Engineer: The target is a bacterial DUF1858 domain-containing protein: MRERITLDINLKELLEKYPETKEILWDYGLGKLEEEDLLDIVADKLTLKGFFRLMELDEEDQGKLWMEIQNLIRELEDSSWKEKN

The starting nanobody, numbered sequentially along its chain, is: QVQLQESGGGLVQAGGSLRLSCAASGHARLLYAVGWFRQAPGKEREFVGAIILLLDKLSYADSVKDRFTISRDNAKNTVYLEMNNLKPEDTAVYYCAAINILTVLKDNPENSPYWGQGTQVTVSS

The predicted pose of the binder on its target:
């Protein structure tokens, strides 16, 4: 299984390409950024790894979220390829 | 472009209390964290406590954690250090320092916190 993204992906790019990841990240700080009107200011300047650091997530939560994001992206791309072909 | 101004220092008897303020102006909405530090004559500057504003996450040095409390007032862009049960060893110049969220986000970050000018706290025995 190959990853489609890395932890260095720009957060804005991640959310635009895979909007479903917004739900995964929401309770881990993305919602707070949106509530404070900071998300638009920082998303283009923040990697996914930078987001984890900004929210001071521990290693367990980082690993869980990374796995969830990768699984979501894999499932979405597999489904898209089958429908086109 | 953040300016920090400490206030509330002074002379107090041992066992007394003081509240320091760190008022931020300029682009204060972008602040990520505010920390309190102190420096006594002949000693190195030491960490007292901090708040990560976005997360409301507090931390304190072990020497003060049962006596000092950090709080904030977002409407005033002000962070407070409430110091209770003061001891002569708490005598120092107290500084606030802040980092903005964009500094934390840079790929090659220069760690350039904004510093206040300091306020003297003197605790008499």
């Amino acid at each position: 299984m190959r990853e489609r993204i890395t932890l260095d992906i720009n957060l804005k790019e991640l959310l635009e390409k895979y909007p479903e990841t917004k739900e995964i990240l929401w309770d881990y700080g993305l919602g707070k950024l949106e509530e404070e009107d900071l998300l638009d200011i920082v998303a283009d300047k923040l990697t996914l790894k930078g987001f984890f650091r900004l929210m001071e997530l521990d290693e367990e939560d980082q690993g869980k979220l990374w796995m969830e994001i990768q699984n979501l992206i894999r499932e979405l791309e597999d489904s898209s390829w089958k429908e086109k072909n | 472009q953040v300016q920090l101004q400490e206030s509330g220092g002074g002379l107090v008897q041992a066992g007394g209390s003081l509240r320091l303020s760190c008022a931020a102006s300029g682009h204060a909405r972008l602040l990520y964290a505010v920390g309190w530090f102190r420096q006594a004559p002949g000693k190195e500057r030491e960490f007292v406590g901090a708040i990560i504003l976005l997360l409301d996450k507090l931390s304190y040095a072990d020497s003060v954690k049962d006596r000092f409390t950090i709080s904030r007032d977002n409407a005033k862009n002000t962070v407070y250090l409430e110091m209770n049960n003061l001891k002569p060893e708490d005598t120092a110049v107290y500084y606030c320092a802040a980092i903005n969220i964009l500094t934390v986000l840079k790929d090659n970050p220069e760690n350039s916190p904004y510093w206040g000018q300091g306020t003297q706290v003197t605790v008499s025995s």

Analyst: All structures and binding outcomes here are computed predictions, not measurements.

Engineer: Binder Tyr32 packs against target Leu54 and hydrogen-bonds to its backbone, while binder Leu55 touches target Met55 and Glu56. Would Tyr32Met+Leu55Phe make predicted binding worse or better?

Analyst: Worse, with no reliable pose. Methionine lacks tyrosine's hydroxyl and phenylalanine adds bulk, so either could be responsible.

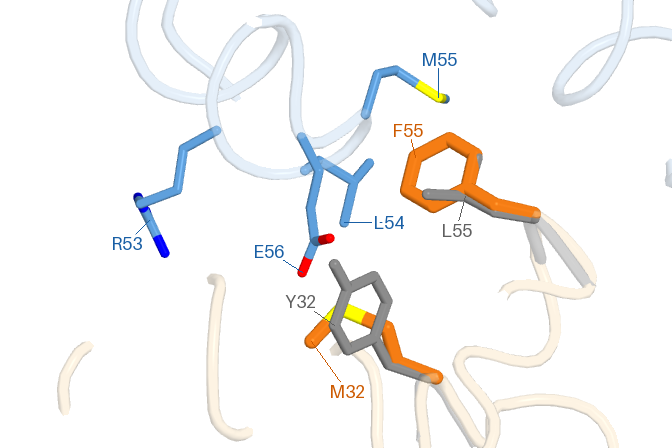
Tyr32Met+Leu55Phe overlaid on the baseline pose near target Leu54, Met55 and Glu56, with old side chains gray, new ones orange and target residues blue. Each close-up shows one of several predicted models, with close polar atoms joined by dashes; the discussion ignores those that don't recur across predictions.

Engineer: Binder Ile52 touches target Glu56, and binder Leu54 nestles among target Lys32, Leu33, Leu54 and Met55. Does Ile52Thr+Leu54Arg+Leu55Asp bind less or more avidly?

Analyst: Less avidly, by prediction, and its placement is uncertain. Charges probably suit this largely hydrophobic patch poorly.

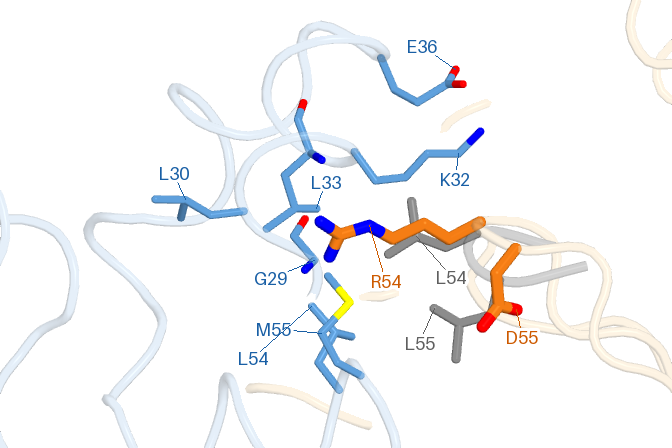
Leu54Arg and Leu55Asp overlaid on the baseline pose near target Lys32, Leu33 and Met55.

Engineer: Binder Arg29 hydrogen-bonds to the backbone of target Glu36. Does Arg29Asn+Leu54Gln make the nanobody stickier?

Analyst: No, it is modelled as less sticky, without a dependable pose. Glutamine may be too polar for the patch, though Arg29Asn could contribute.

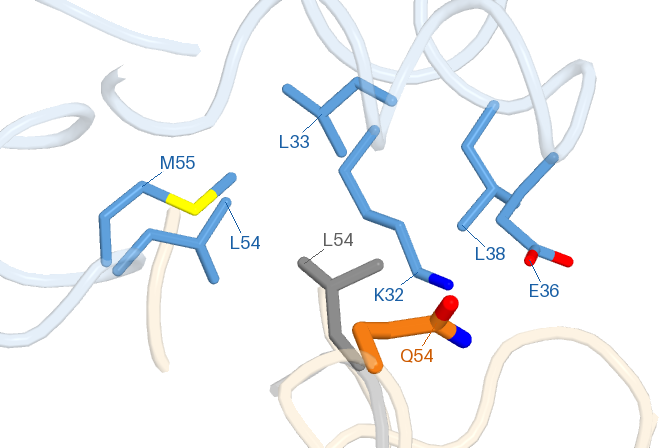
Leu54Gln overlaid on the baseline pose near target Leu33, Leu54 and Met55.

Engineer: Should I expect a boost from Arg29His+Tyr32Gly, which replaces both residues that bond to the target's backbone?

Analyst: No, expect a decline. No convincing pose emerges, perhaps because glycine leaves nothing to cover target Leu54.

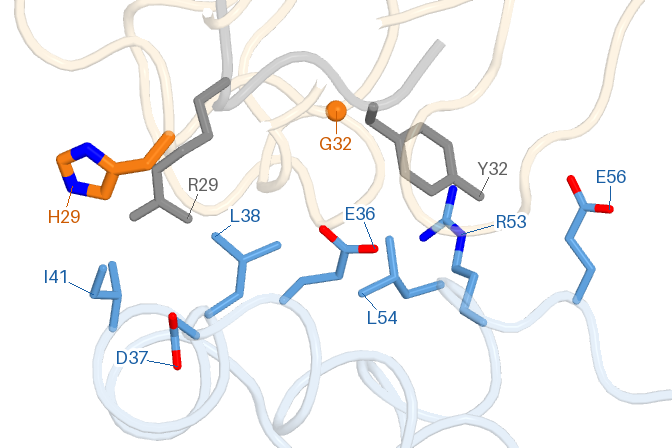
Arg29His+Tyr32Gly with target Glu36, Arg53 and Leu54.

Engineer: Tell me if Arg29Lys alone, at the contact with target Glu36, compromises binding.

Analyst: No, predicted binding is about the same, and the baseline stays. Lysine only grazes target Glu36 and Leu38, suggesting arginine's hydrogen bond is dispensable.

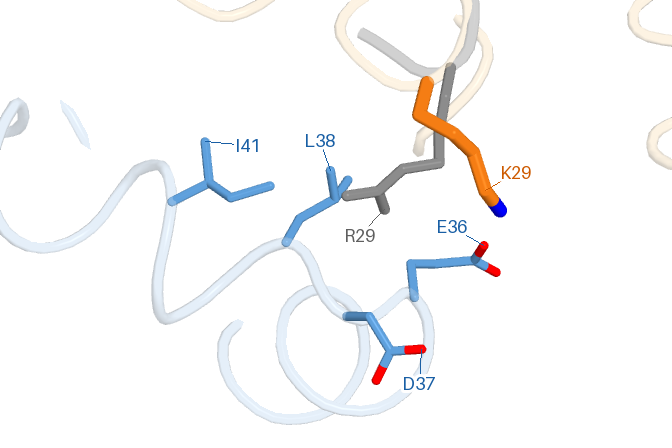
Arg29Lys with target Glu36 and Leu38.

Engineer: Binder Leu105, in CDR3, rests on target Val42, Lys45 and Leu46. Would Leu105Ile be worse or better?

Analyst: Far better in the prediction, making it the baseline. Isoleucine keeps those contacts, reaches target Leu54 and forms a backbone hydrogen bond to target Arg53. Binder Val104 now packs against both as well. Branching nearer the backbone probably seats the loop more snugly.

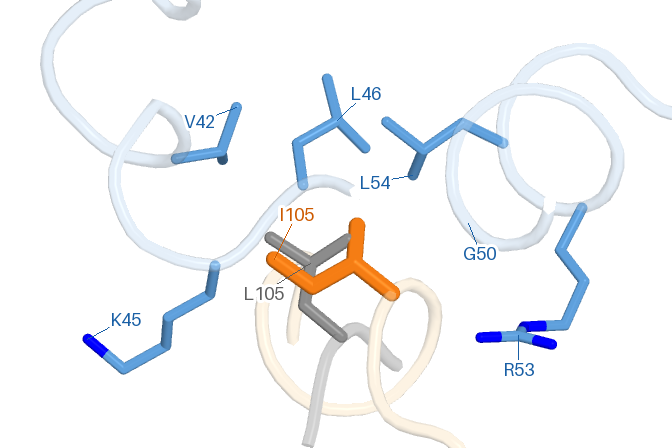
Leu105Ile with target Val42, Lys45, Leu46, Arg53 and Leu54.

Engineer: Binder Ile52 lies against target Glu56. Does Ile52Arg bind less or more avidly?

Analyst: Less avidly, as modelled. Arginine gains a salt bridge to Glu56, but binder Val104 and Asp107 lose contacts with target Arg53, and Ile105 leaves target Leu54. Binder Arg72 also nears the like-charged target Lys32. The bridge apparently cannot repay those costs.

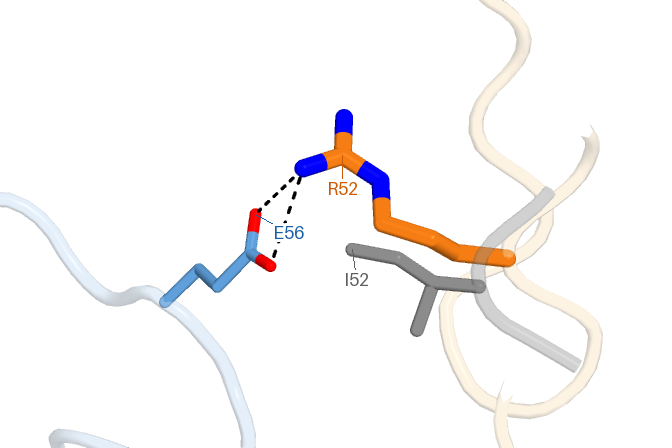
Ile52Arg with target Glu56.

Engineer: Binder Leu30 touches target Ile41, Ile101 touches target Val42 and Leu54, and Tyr32 retains its backbone bond. Is Leu30Tyr+Tyr32Ile+Ile101Thr stickier?

Analyst: No, it is predicted to be far less sticky, with no trustworthy pose. Three packing residues change together, so none can be singled out.

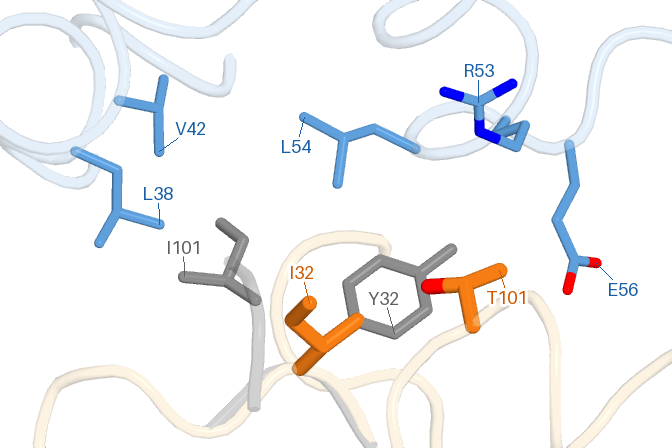
Ile101Thr and Tyr32Ile overlaid on the baseline pose near target Val42 and Leu54.

Engineer: Binder Asp107 forms a salt bridge with target Arg53, while Tyr32 and Leu54 cover the hydrophobic patch. Should Tyr32Asn+Leu54Phe+Asp107Ser boost binding?

Analyst: No, expect a steep decline and an unresolved pose. Asparagine may cover too little, and phenylalanine may not fit.

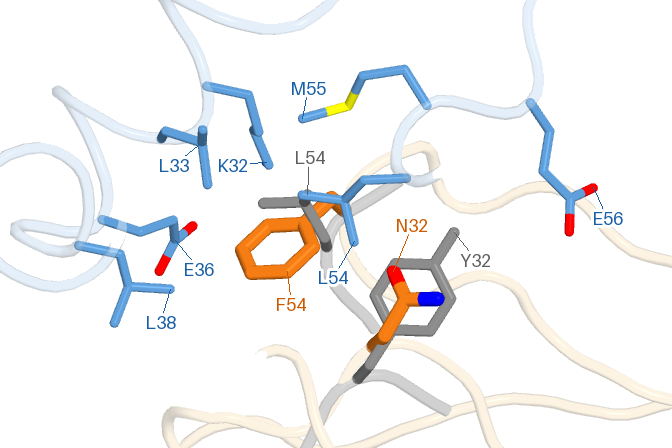
Leu54Phe and Tyr32Asn with target Leu33, Leu54 and Met55.

Engineer: Binder Arg29 now bonds to the backbone of target Asp37, and Ser112 has no lasting contact. Does Arg29Lys+Ser112Tyr compromise binding?

Analyst: No, computed binding is essentially intact, and the baseline stays. Lysine brushes target Leu38 and tyrosine finds no steady partner. Binder Leu102 gains packing while Leu30, Val104 and Ile105 lose some, so contacts alone don't explain the tie.

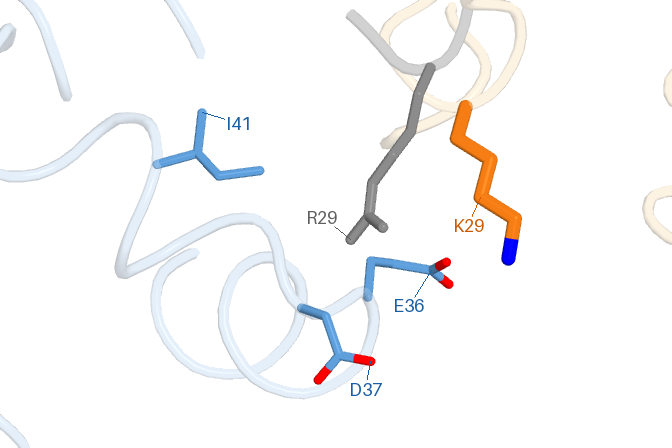
Arg29Lys with target Glu36, Asp37 and Ile41.

Engineer: Binder Lys57 pairs with target Glu56, and Ile101 sits on target Val42 and Leu54. Would Lys57Tyr+Ile101Leu be worse or better?

Analyst: Far worse by prediction, with no credible pose. Tyrosine cannot form the salt bridge and leucine branches differently; either might matter.

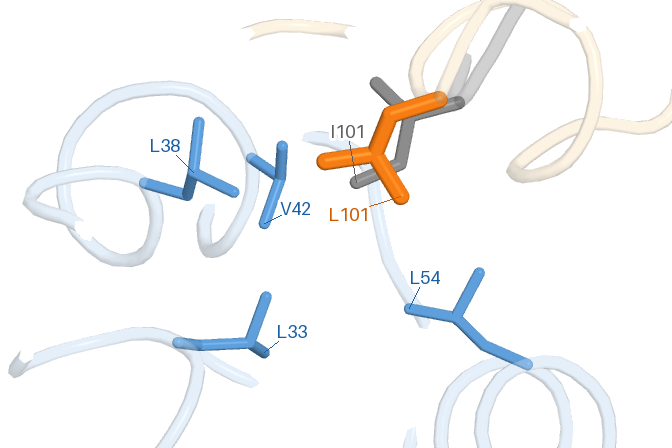
Ile101Leu with target Val42 and Leu54.

Engineer: Does Arg29Gln+Ile52Leu, changing the contacts with target Asp37 and Glu56, bind less or more avidly?

Analyst: Far less avidly, the prediction says. Glutamine merely skims target Leu38, and leucine hardly reaches Glu56. Binder Val104 loses its hold on target Arg53 and Ile105 leaves target Leu54, suggesting the disturbance spreads to CDR3.

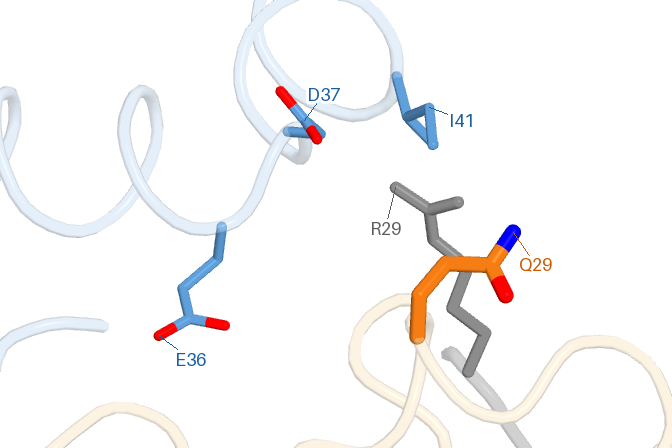
Arg29Gln with target Glu36, Asp37 and Ile41.

Engineer: Binder Leu54 meets target Lys32, Leu33 and Met55, and Ile101 still meets target Val42 and Leu54. Is Leu54Lys+Ile101Val stickier?

Analyst: No, it is modelled as much less sticky, and its pose is unclear. Lysine brings positive charge near target Lys32, while valine may underfill its site.

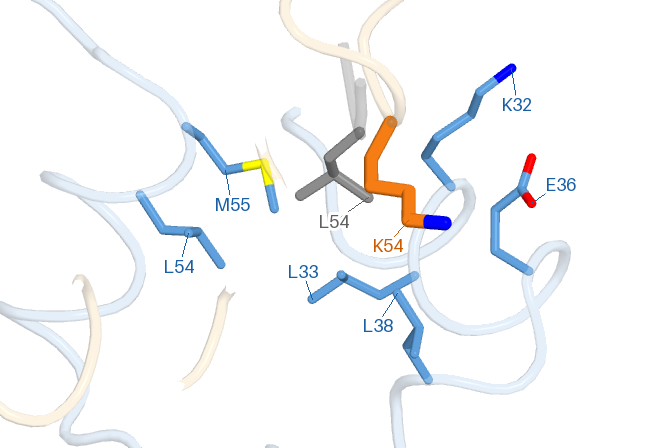
Leu54Lys with target Lys32, Leu33 and Met55.

Engineer: Binder Lys106 makes a backbone hydrogen bond to target Arg53, and Glu110 has no steady partner. Should Lys106Gln+Glu110Gly boost binding?

Analyst: Yes, a boost is predicted, and this becomes the baseline. Glutamine packs against target Lys45 and glycine stays clear, although binder Asp107 loses its salt bridge and Leu54 leaves target Met55. Removing positive charge near target Lys45 and Arg53 may help, but neither mutation is tried alone.

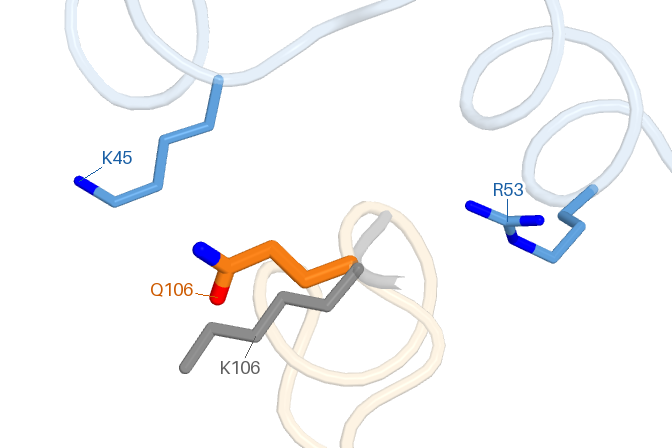
Lys106Gln with target Lys45 and Arg53.

Engineer: Binder Ile105 spans target Val42, Lys45, Leu46 and Leu54, with a backbone bond to Arg53. Tell me if Ile105Glu compromises binding.

Analyst: Yes, predicted binding is severely compromised. Glutamate forms a salt bridge with target Arg53 and touches Leu46 and Gly50, but abandons Val42, Lys45 and Leu54. Hydrophobic packing seems worth more here than charge pairing.

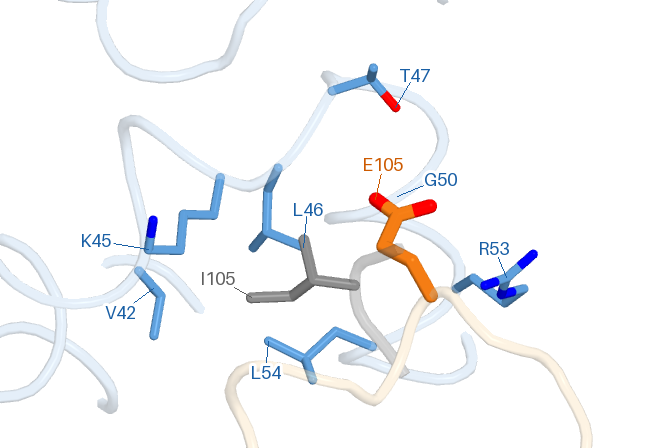
Ile105Glu with target Val42, Leu46, Gly50, Arg53 and Leu54.

Engineer: Binder Arg29 now only grazes the target, Leu55 touches target Met55 and Glu56, and Ile101 holds target Val42 and Leu54. Would Arg29Tyr+Leu55Phe+Ile101Val be worse or better?

Analyst: Far worse as computed, and the pose moves. Tyr29 finds no steady contact, phenylalanine trades target Glu56 for Lys32, and valine scarcely reaches target Leu54. Binder Tyr32 loses its bonds to the target's backbone, probably through the shift.

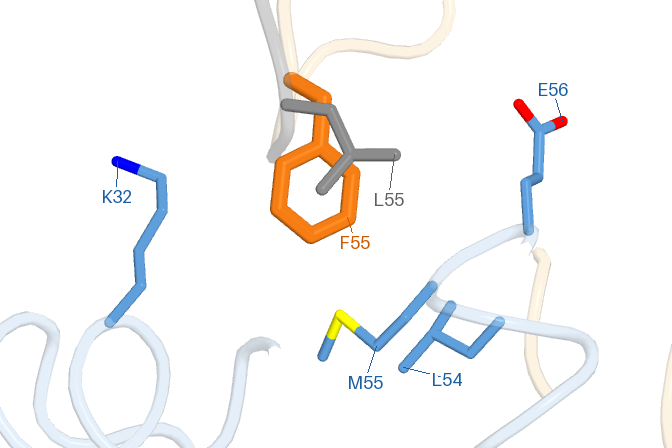
Leu55Phe with target Lys32, Met55 and Glu56.

Engineer: Does Leu55Val+Ile105Thr, shrinking the residues against target Met55 and Val42 respectively, bind less or more avidly?

Analyst: Less avidly, by prediction. Valine keeps leucine's partners, but threonine loses target Leu54 and the bond to Arg53. Its smaller, more polar side chain is a plausible cause, though not an isolated one.

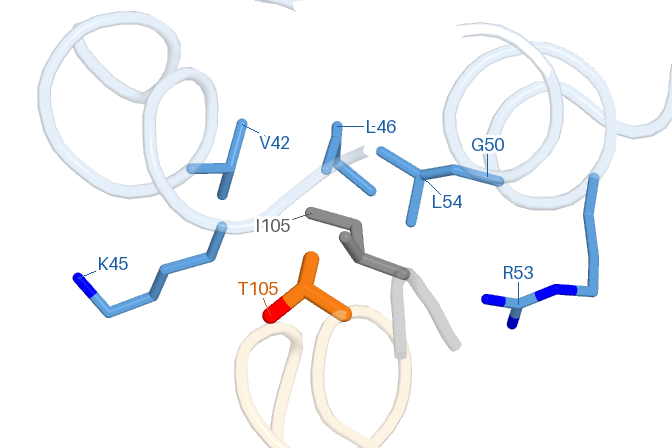
Ile105Thr with target Val42, Lys45, Arg53 and Leu54.

Engineer: Binder Leu53 and Asp56 have no lasting contacts, and Asp107 rests against target Arg53. Is Leu53Phe+Asp56Asn+Asp107Gly stickier?

Analyst: Yes, it is predicted to be stickier and becomes the baseline. Phenylalanine and asparagine make no steady contact, and glycine just brushes target Arg53. Binder Leu54 regains target Met55 and Leu102 gains target Lys45, while Gln106's packing and some bonds to Arg53 disappear. These exchanges don't clearly explain the gain.

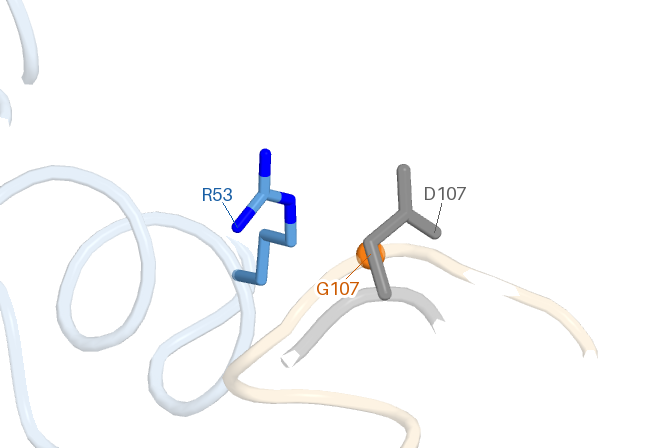
Asp107Gly with target Arg53.

Engineer: Binder Leu54 lies on target Lys32, Leu33 and Met55, and Ile105's contacts now include target Gly50. Should Leu54Lys+Ile105Leu boost binding?

Analyst: No, expect a large decline, with no reliable pose. It charges a hydrophobic contact and reverses the earlier isoleucine gain, so both mutations probably hurt.

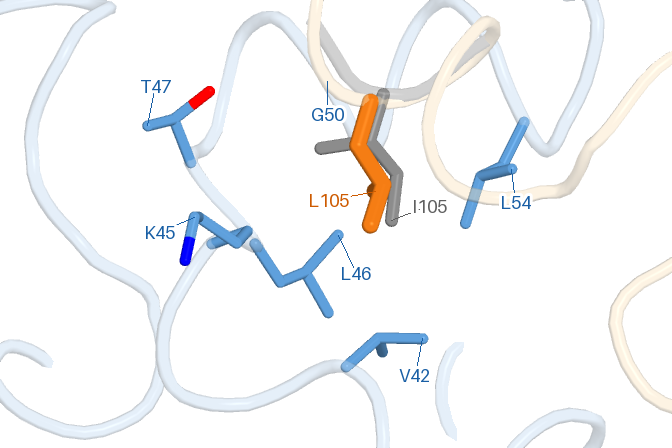
Ile105Leu overlaid on the baseline pose near target Val42, Leu46, Gly50 and Leu54.

Engineer: Which design is best overall?

Analyst: The one carrying Leu53Phe+Asp56Asn+Leu105Ile+Lys106Gln+Asp107Gly+Glu110Gly, predicted to bind far better than the start, with a confidently modelled interface: QVQLQESGGGLVQAGGSLRLSCAASGHARLLYAVGWFRQAPGKEREFVGAIIFLLNKLSYADSVKDRFTISRDNAKNTVYLEMNNLKPEDTAVYYCAAINILTVIQGNPGNSPYWGQGTQVTVSS

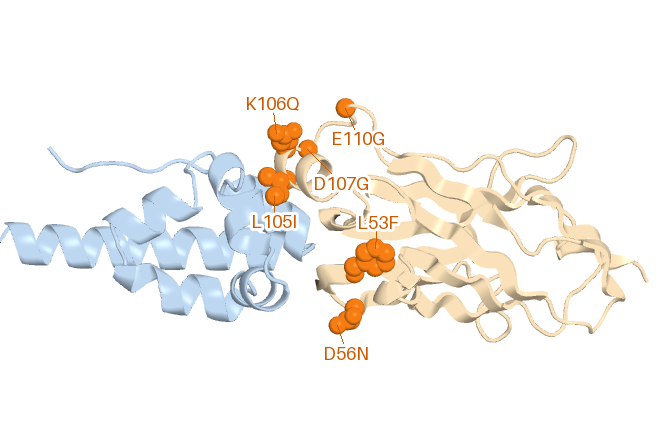
The final complex, with the target pale blue, the binder pale orange and the changed side chains as orange spheres.

Engineer: What does this target want from a binder?

Analyst: The predictions favor closely fitted hydrophobic side chains on its helices. The clearest preference is isoleucine at binder position 105, against target Val42, Lys45, Leu46, Gly50 and Leu54, flanked by binder Ile101, Leu102 and Val104.

They also favor keeping binder Tyr32 for packing and hydrogen bonding at target Leu54, binder Leu54 and Leu55 around target Met55, and binder Ile52 and Lys57 at target Glu56. Most of that evidence comes from combined mutations. Binder position 29 tolerates lysine, and the improved designs shed charges at 56, 106, 107 and 110.

The predictions argue against charged or polar side chains at binder positions 54 and 105, and against trading packing for a salt bridge, as Ile52Arg and Ile105Glu do.